# Substitutions in a minibinder against cytidine deaminase

The target is a bacterial cytidine deaminase: MLINDKVLLQMANDARKNAYCPYSKFPVGAALLCSDGAVFTGVNVENAVNGLSICAERTAIFKAISEGHHDFVKLAVSCASDACRPCGACRQVIFEHAPEIEILMGNPDGSFVRTTIRDLLPEAFERPG

The starting minibinder is: HRVEDMTLNELLLRLLEMLMEERESGGSSGSTATLKRQIEKVIEEAEREGTANRDLVRFAKRRIAA

Here is the predicted structure of the unmutated complex.
Amino acid sequence: MLINDKVLLQMANDARKNAYCPYSKFPVGAALLCSDGAVFTGVNVENAVNGLSICAERTAIFKAISEGHHDFVKLAVSCASDACRPCGACRQVIFEHAPEIEILMGNPDGSFVRTTIRDLLPEAFERPG
Amino acid sequence: HRVEDMTLNELLLRLLEMLMEERESGGSSGSTATLKRQIEKVIEEAEREGTANRDLVRFAKRRIAA
């Protein structure tokens, strides 16, 4: 399957306009590409109780799973920072569902840094079998 | 057969890529109109097949409306 990384990053960037982030004031968007070409977007949805806040990456993954998609190929993340990085909790959730996934960490100018979840979380928690 | 066939969502992603590239290069209104019609047809077919991906279709509709 041939994928336009620009399209995926643009979907993440467009989605982030819908973020609910009154506490951090830092909108993040994500776009999750499945092996069949389906794309699921997500945004951060914050809560006054920090433990109840959900990041953009998790909202995209959980949406995809709830619609029966489990085979994830690529994840684009967009925010105002250079090389927009998933937080540590999000990295563990990403690893759980897609340990080989490629990640596009967006820059504000529309370019990106490419990495993998294994590079971002090299000693991830795993259980056998 | 499956290796050689694109899913409708994969085809939609490809057409969106082509539309973005055409717009960035200053392409003609005629070539972008052709791509928009192709995107519309793929959306309709994906909806009939029951494989339409809601977020991708929503993005595509916004791009062809621009």

Every structure and every verdict on binding here comes from prediction, not measurement.

1. Binder loop residue N53 touches target A38 and V39 and hydrogen-bonds to the V39 backbone. Where does N to E at position 53 stand relative to the starting design? Behind it in predicted binding, so the start remains the running best. E53 touches target A38 and F40, and binder D55 gains contact with target T41, but the bond to V39 is gone, which probably explains the loss.

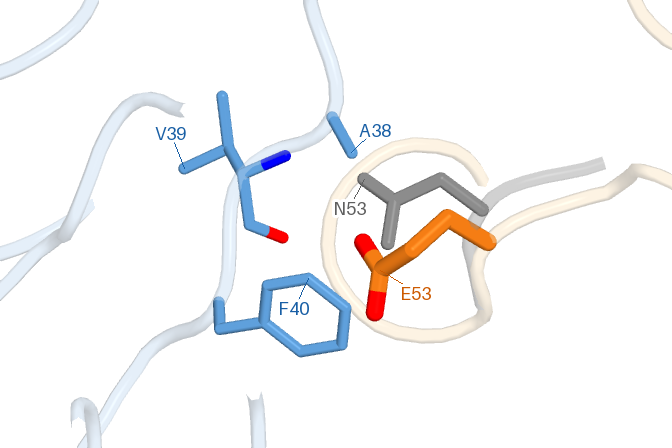
N to E at position 53 beside target A38, V39 and F40, with the old side chain gray, the new one orange and target residues blue. Here and below, any dashes link polar atoms that lie close in one sampled model; some don't hold up in repeat predictions, and the text doesn't count them.

2. Binder L13, in helix 1, lies against target G37 and V39, while F59, in helix 3, meets target V7, Q10 and M11. How would L to T at position 13 with F to K at position 59 change engagement? Predicted engagement weakens greatly, and the binder cannot be placed reliably. Losing two hydrophobic side chains is the likely cause, though their shares cannot be separated.

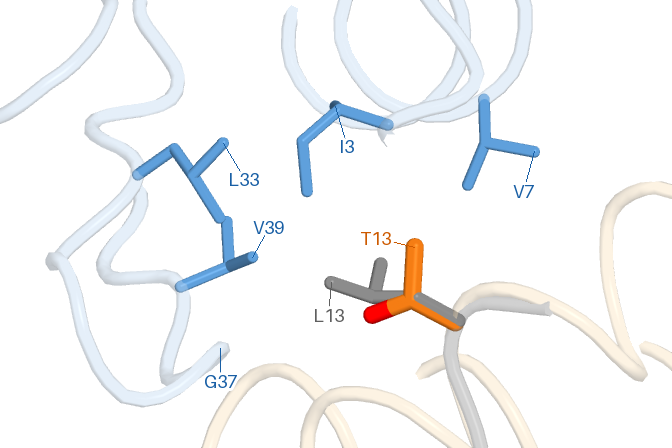
L to T at position 13, laid onto the earlier pose, with target I3, V7, L33, G37 and V39.

3. Binder M20, in helix 1, rests against target K6 and V7. Would M to Y at position 20 disrupt binding? Yes, predicted binding suffers. Y20 touches target K6 and Q10 but leaves V7, and binder E24 loses its salt bridge to K6. A rigid ring may fit here less well than flexible methionine.

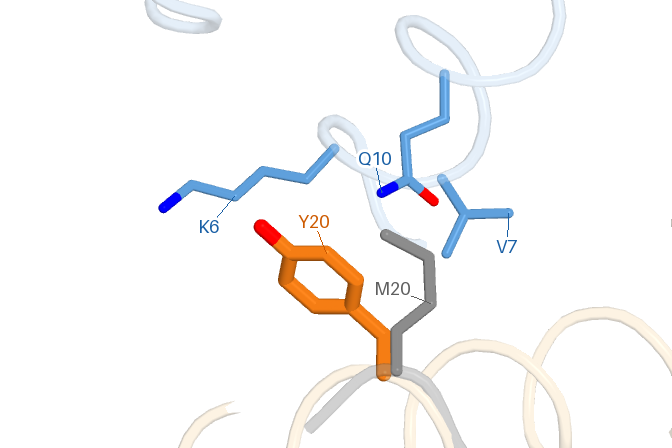
M to Y at position 20, with target K6, V7 and Q10.

4. In helix 3, binder D55 hydrogen-bonds to the backbone and side chain of target T41 and pairs with target K63, while binder L56 touches target M11. Where does D to Y at position 55 with L to D at position 56 stand? Far behind the running best in the prediction, with no dependable placement. The pair plausibly dismantles a polar network and puts a charge against a hydrophobic residue.

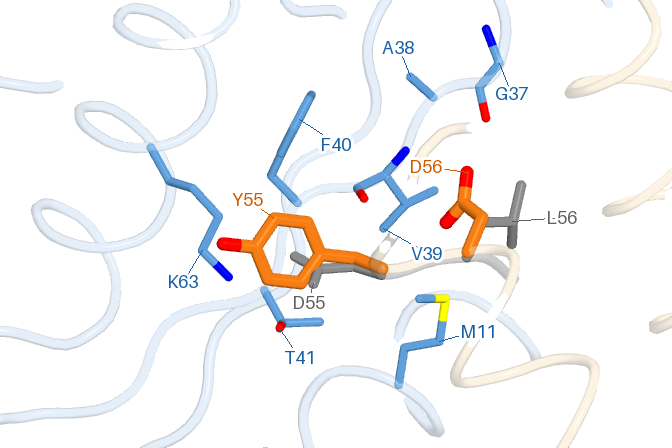
D to Y at position 55 and L to D at position 56, laid onto the earlier pose, with target M11, T41 and K63.

5. Binder E10, in helix 1, contacts target M1 and D36. How would E to Q at position 10 change engagement? It strengthens predicted engagement, and this variant becomes the running best. The glutamine leaves M1, keeps D36 and hydrogen-bonds to the backbone of target S35. An amide can donate a hydrogen bond, and removing a negative charge beside D36 probably helps too.

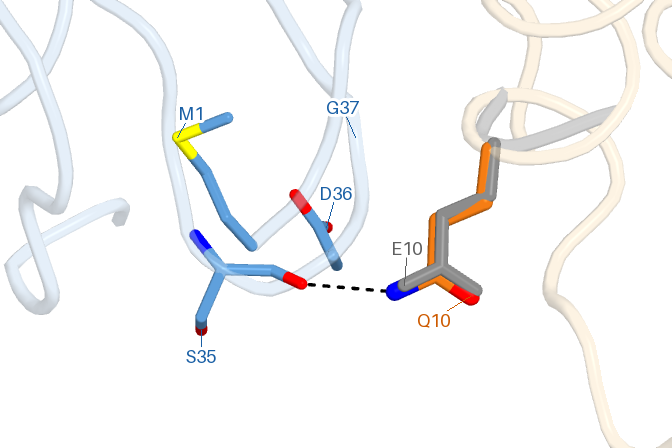
E to Q at position 10, with target M1, S35 and D36.

6. Binder R14, in helix 1, grazes target I3, and binder N53 touches target A38 and bonds to the V39 backbone. Would R to L at position 14 with N to L at position 53 disrupt binding? Yes, severely, according to the prediction, which finds no trustworthy arrangement. Leucine's side chain cannot hydrogen-bond to V39, a plausible cause, although neither substitution is tested alone.

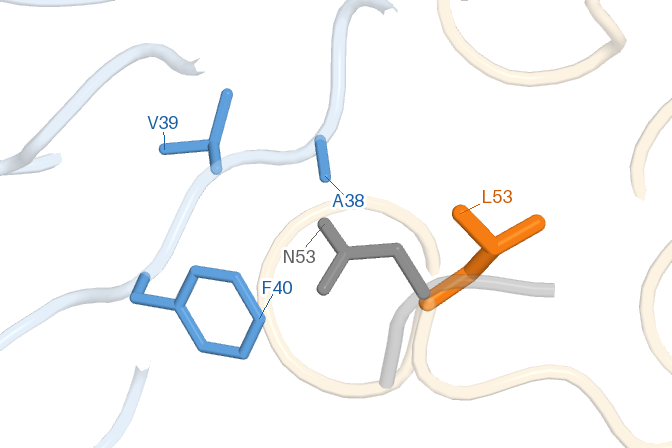
N to L at position 53, with target A38, V39 and F40.

7. Binder Q10 bonds to target S35 and touches D36, while binder M20 now meets target K6, V7 and Q10. Where does Q to S at position 10 with M to K at position 20 stand? Far behind the running best in predicted binding. The serine bonds to the target D36 backbone instead, and the lysine retains only K6. Lost packing and neighboring positive charges may both contribute.

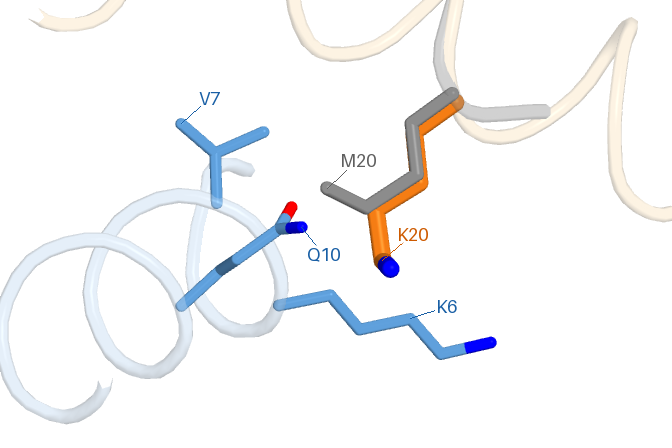
M to K at position 20, with target K6, V7 and Q10.

8. Binder N9, in helix 1, sits against target G37 and A38, and binder F59 against target V7, Q10 and M11. How would N to D at position 9 with F to W at position 59 change engagement? Modelled engagement weakens. Yet both positions keep their partners, W59 adds a hydrogen bond to target D14, and binder L56 gains target V39. The contacts do not explain this result.

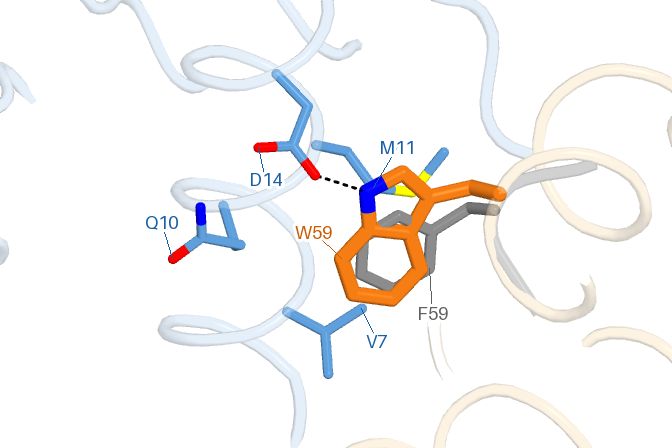
F to W at position 59, with target V7, Q10, M11 and D14.

9. Binder E24, in helix 1, forms a salt bridge with target K6. Would E to D at position 24 disrupt binding? No, predicted binding looks undisturbed, and the running best keeps E24. The shorter acid still reaches K6, suggesting that length matters little here.

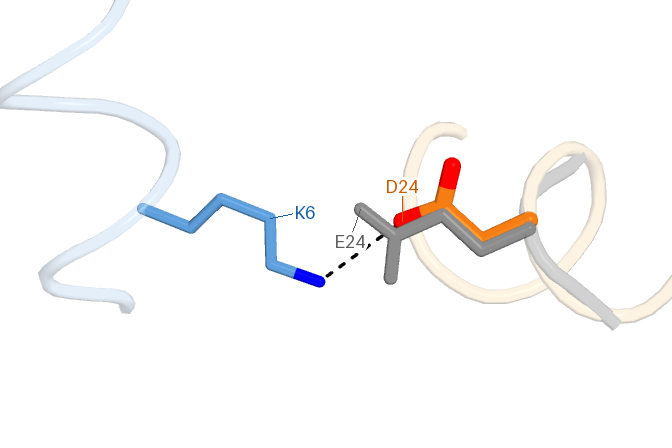
E to D at position 24, with target K6.

10. Binder E17, in helix 1, touches target I3 and N4, while binder N53 meets target A38 and bonds to V39. Where does E to R at position 17 with N to D at position 53 stand? Far behind in the prediction, with its placement uncertain. Aspartate lacks asparagine's hydrogen-bond donor, which may matter at V39, but the charge reversal at position 17 could also be responsible.

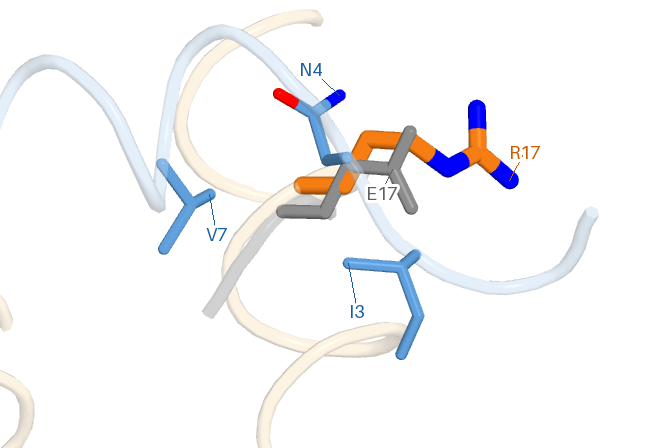
E to R at position 17, with target I3, N4 and V7.

11. Binder L13 covers target G37 and V39. How would L to D at position 13 change engagement? Computed engagement falls sharply, and no reliable complex emerges. This single substitution suggests that the site needs a nonpolar side chain, since burying a carboxylate without a partner is costly.

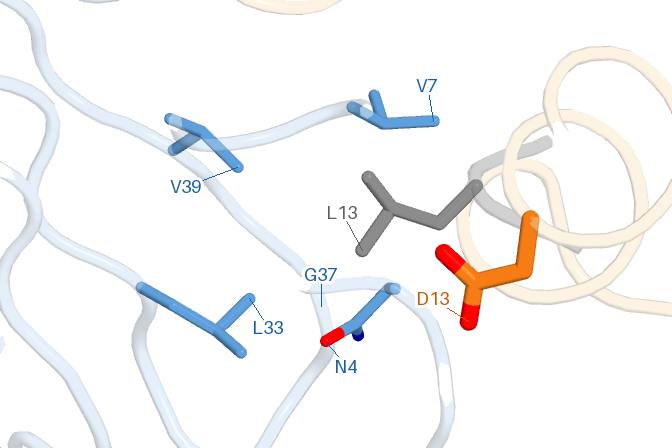
L to D at position 13, laid onto the earlier pose, with target N4, V7, L33, G37 and V39.

12. Binder L13 contacts target G37 and V39, and binder F59 contacts target V7, Q10 and M11. Would L to V at position 13 with F to M at position 59 disrupt binding? Yes, predicted binding is badly disrupted, leaving no credible placement. Both replacements are hydrophobic, so size or shape probably matters at one position or both.

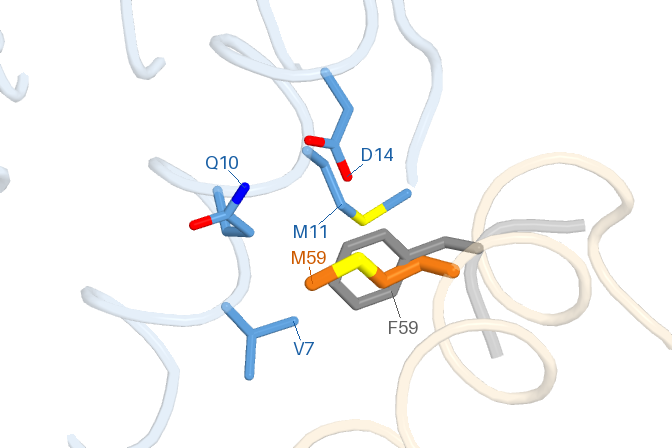
F to M at position 59, with target V7, Q10, M11 and D14.

13. The ring of binder F59 spans V7, Q10 and M11 on a target helix. Where does F to L at position 59, alone, stand? Far behind the running best in predicted binding, and without a dependable fit. Leucine likely cannot fill the space that the broad, flat ring occupies.

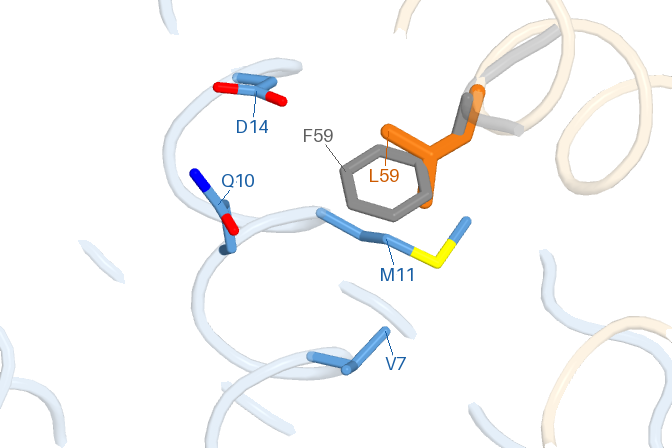
F to L at position 59, with target V7, Q10, M11 and D14.

14. Binder R14 only brushes target I3, while binder N53 touches target A38 and bonds to the V39 backbone. How would R to V at position 14 with N to S at position 53 change engagement? Predicted engagement strengthens, and both substitutions join Q10 in the running best. V14 lightly contacts target L2, and S53 preserves both of asparagine's interactions. Serine may make the same bond with less bulk, but neither substitution can take sole credit.

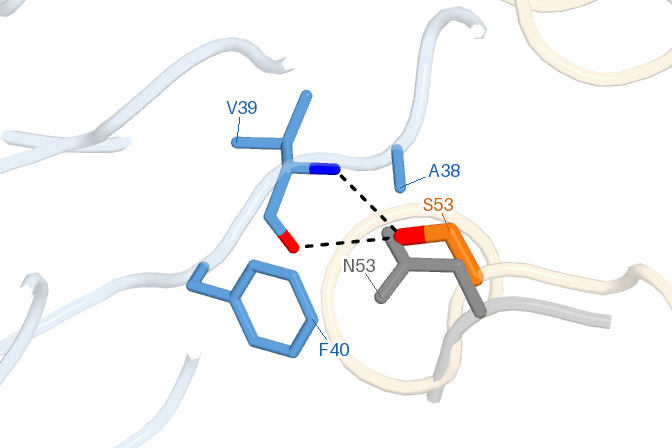
N to S at position 53, with target A38, V39 and F40.

15. Binder loop residue T7 rests on target D36 and hydrogen-bonds to its backbone. Would T to Q at position 7 disrupt binding? Yes, binding is predicted to weaken. Q7 still touches D36 but loses the bond, perhaps because its polar group sits too far along the side chain.

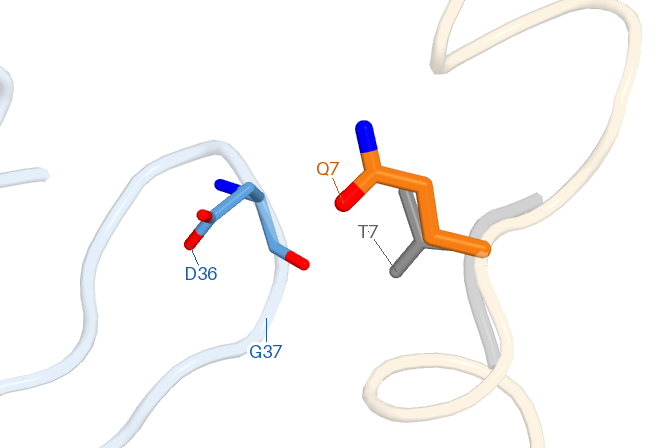
T to Q at position 7, with target D36 and G37.

16. Binder E21, in helix 1, makes marginal contact with target K6. Where does E to D at position 21 stand? About level with the running best in predicted binding, so it is not kept. D21 forms a salt bridge with K6, but such pairs often add little when water competes for them.

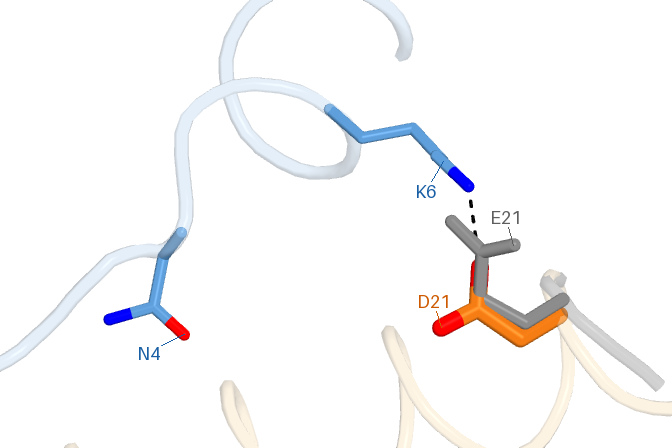
E to D at position 21, with target N4 and K6.

17. Binder S25, in helix 1, has no consistent target partner. How would S to A at position 25 change engagement? It leaves predicted engagement essentially unchanged, and S25 stays. Alanine finds no partner either, presumably because the position lies outside the interface.

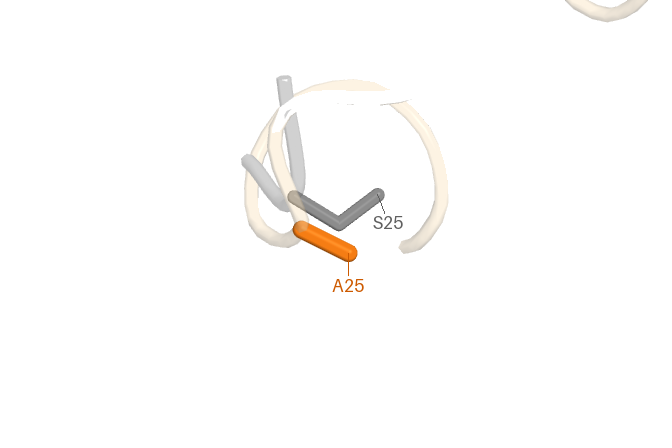
S to A at position 25, with no target residue close enough to draw.

18. Binder T32, in helix 2, makes no lasting contact with the target. Would T to I at position 32 disrupt binding? No, modelled binding looks much the same, and T32 stays. Isoleucine also stands clear of the target, so its added hydrophobic surface likely has nothing there to cover.

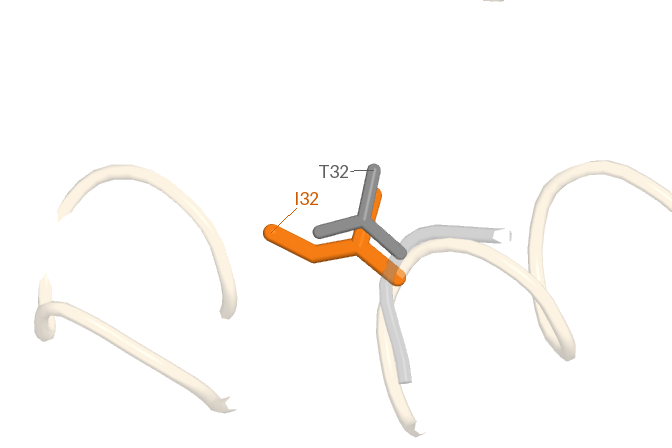
T to I at position 32, with no target residue close enough to draw.

19. Binder S53 touches target A38 and bonds to the V39 backbone. Where does S to F at position 53 stand? Far behind the running best in predicted binding. F53 touches target A38 and H69 but loses the bond, while binder E17 gains contact with target I3 and K6, including a hydrogen bond to the K6 backbone. The bulky ring may shift the binder, and the new contacts apparently cannot compensate.

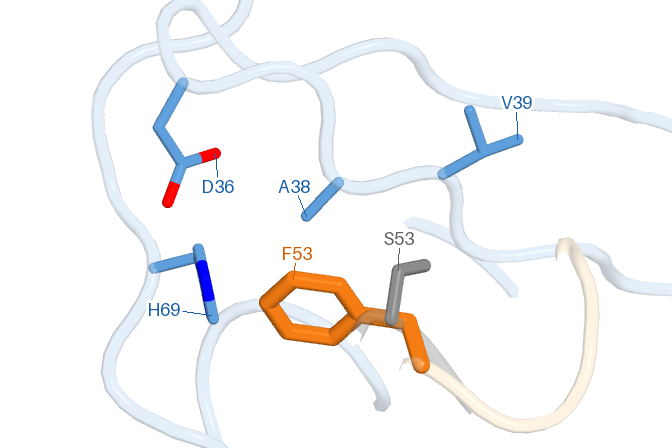
S to F at position 53, with target D36, A38, V39 and H69.

The best design overall is variant 14, which carries E to Q at position 10, R to V at position 14 and N to S at position 53. It is predicted to bind far better than the start, and its interface is modelled with confidence.

Its sequence is: HRVEDMTLNQLLLVLLEMLMEERESGGSSGSTATLKRQIEKVIEEAEREGTASRDLVRFAKRRIAA

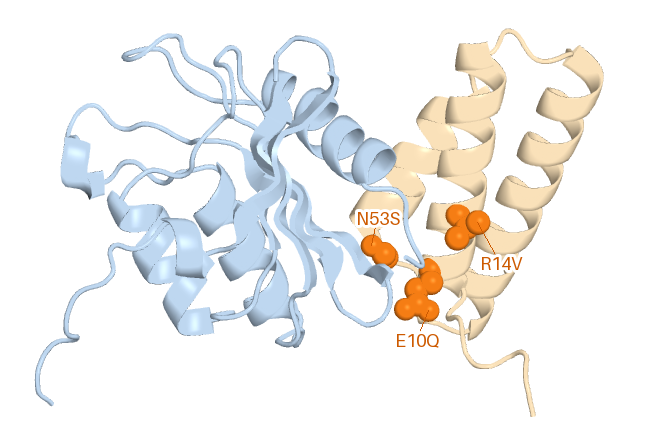
The whole final complex, with the target pale blue, the binder pale orange and the side chains that differ from the start as orange spheres.

The predictions favor a binder with well-fitted hydrophobic side chains at the center of its interface: leucine at position 13 against target G37, phenylalanine at 59 across target V7, Q10 and M11, and methionine at 20 beside target K6, V7 and Q10. Binder L16 and L56 extend this patch over target V7, M11 and V39.

Around it, they favor neutral polar side chains that hydrogen-bond to the target's backbone: threonine at binder position 7 to D36, glutamine at 10 to S35, and a small residue such as serine at 53 to V39. Binder D55 engages target T41 and K63, though it is never changed alone. The final model also shows salt bridges from binder R54 to target E67 and from binder R63 to target D14, whose value is untested.

The predictions disfavor an acid at binder position 13, leucine in place of the ring at 59, tyrosine at 20, and side chains at 7 or 53 that give up the backbone bond. They show little reward for swapping acids near target K6 or for changing positions that do not reach the target.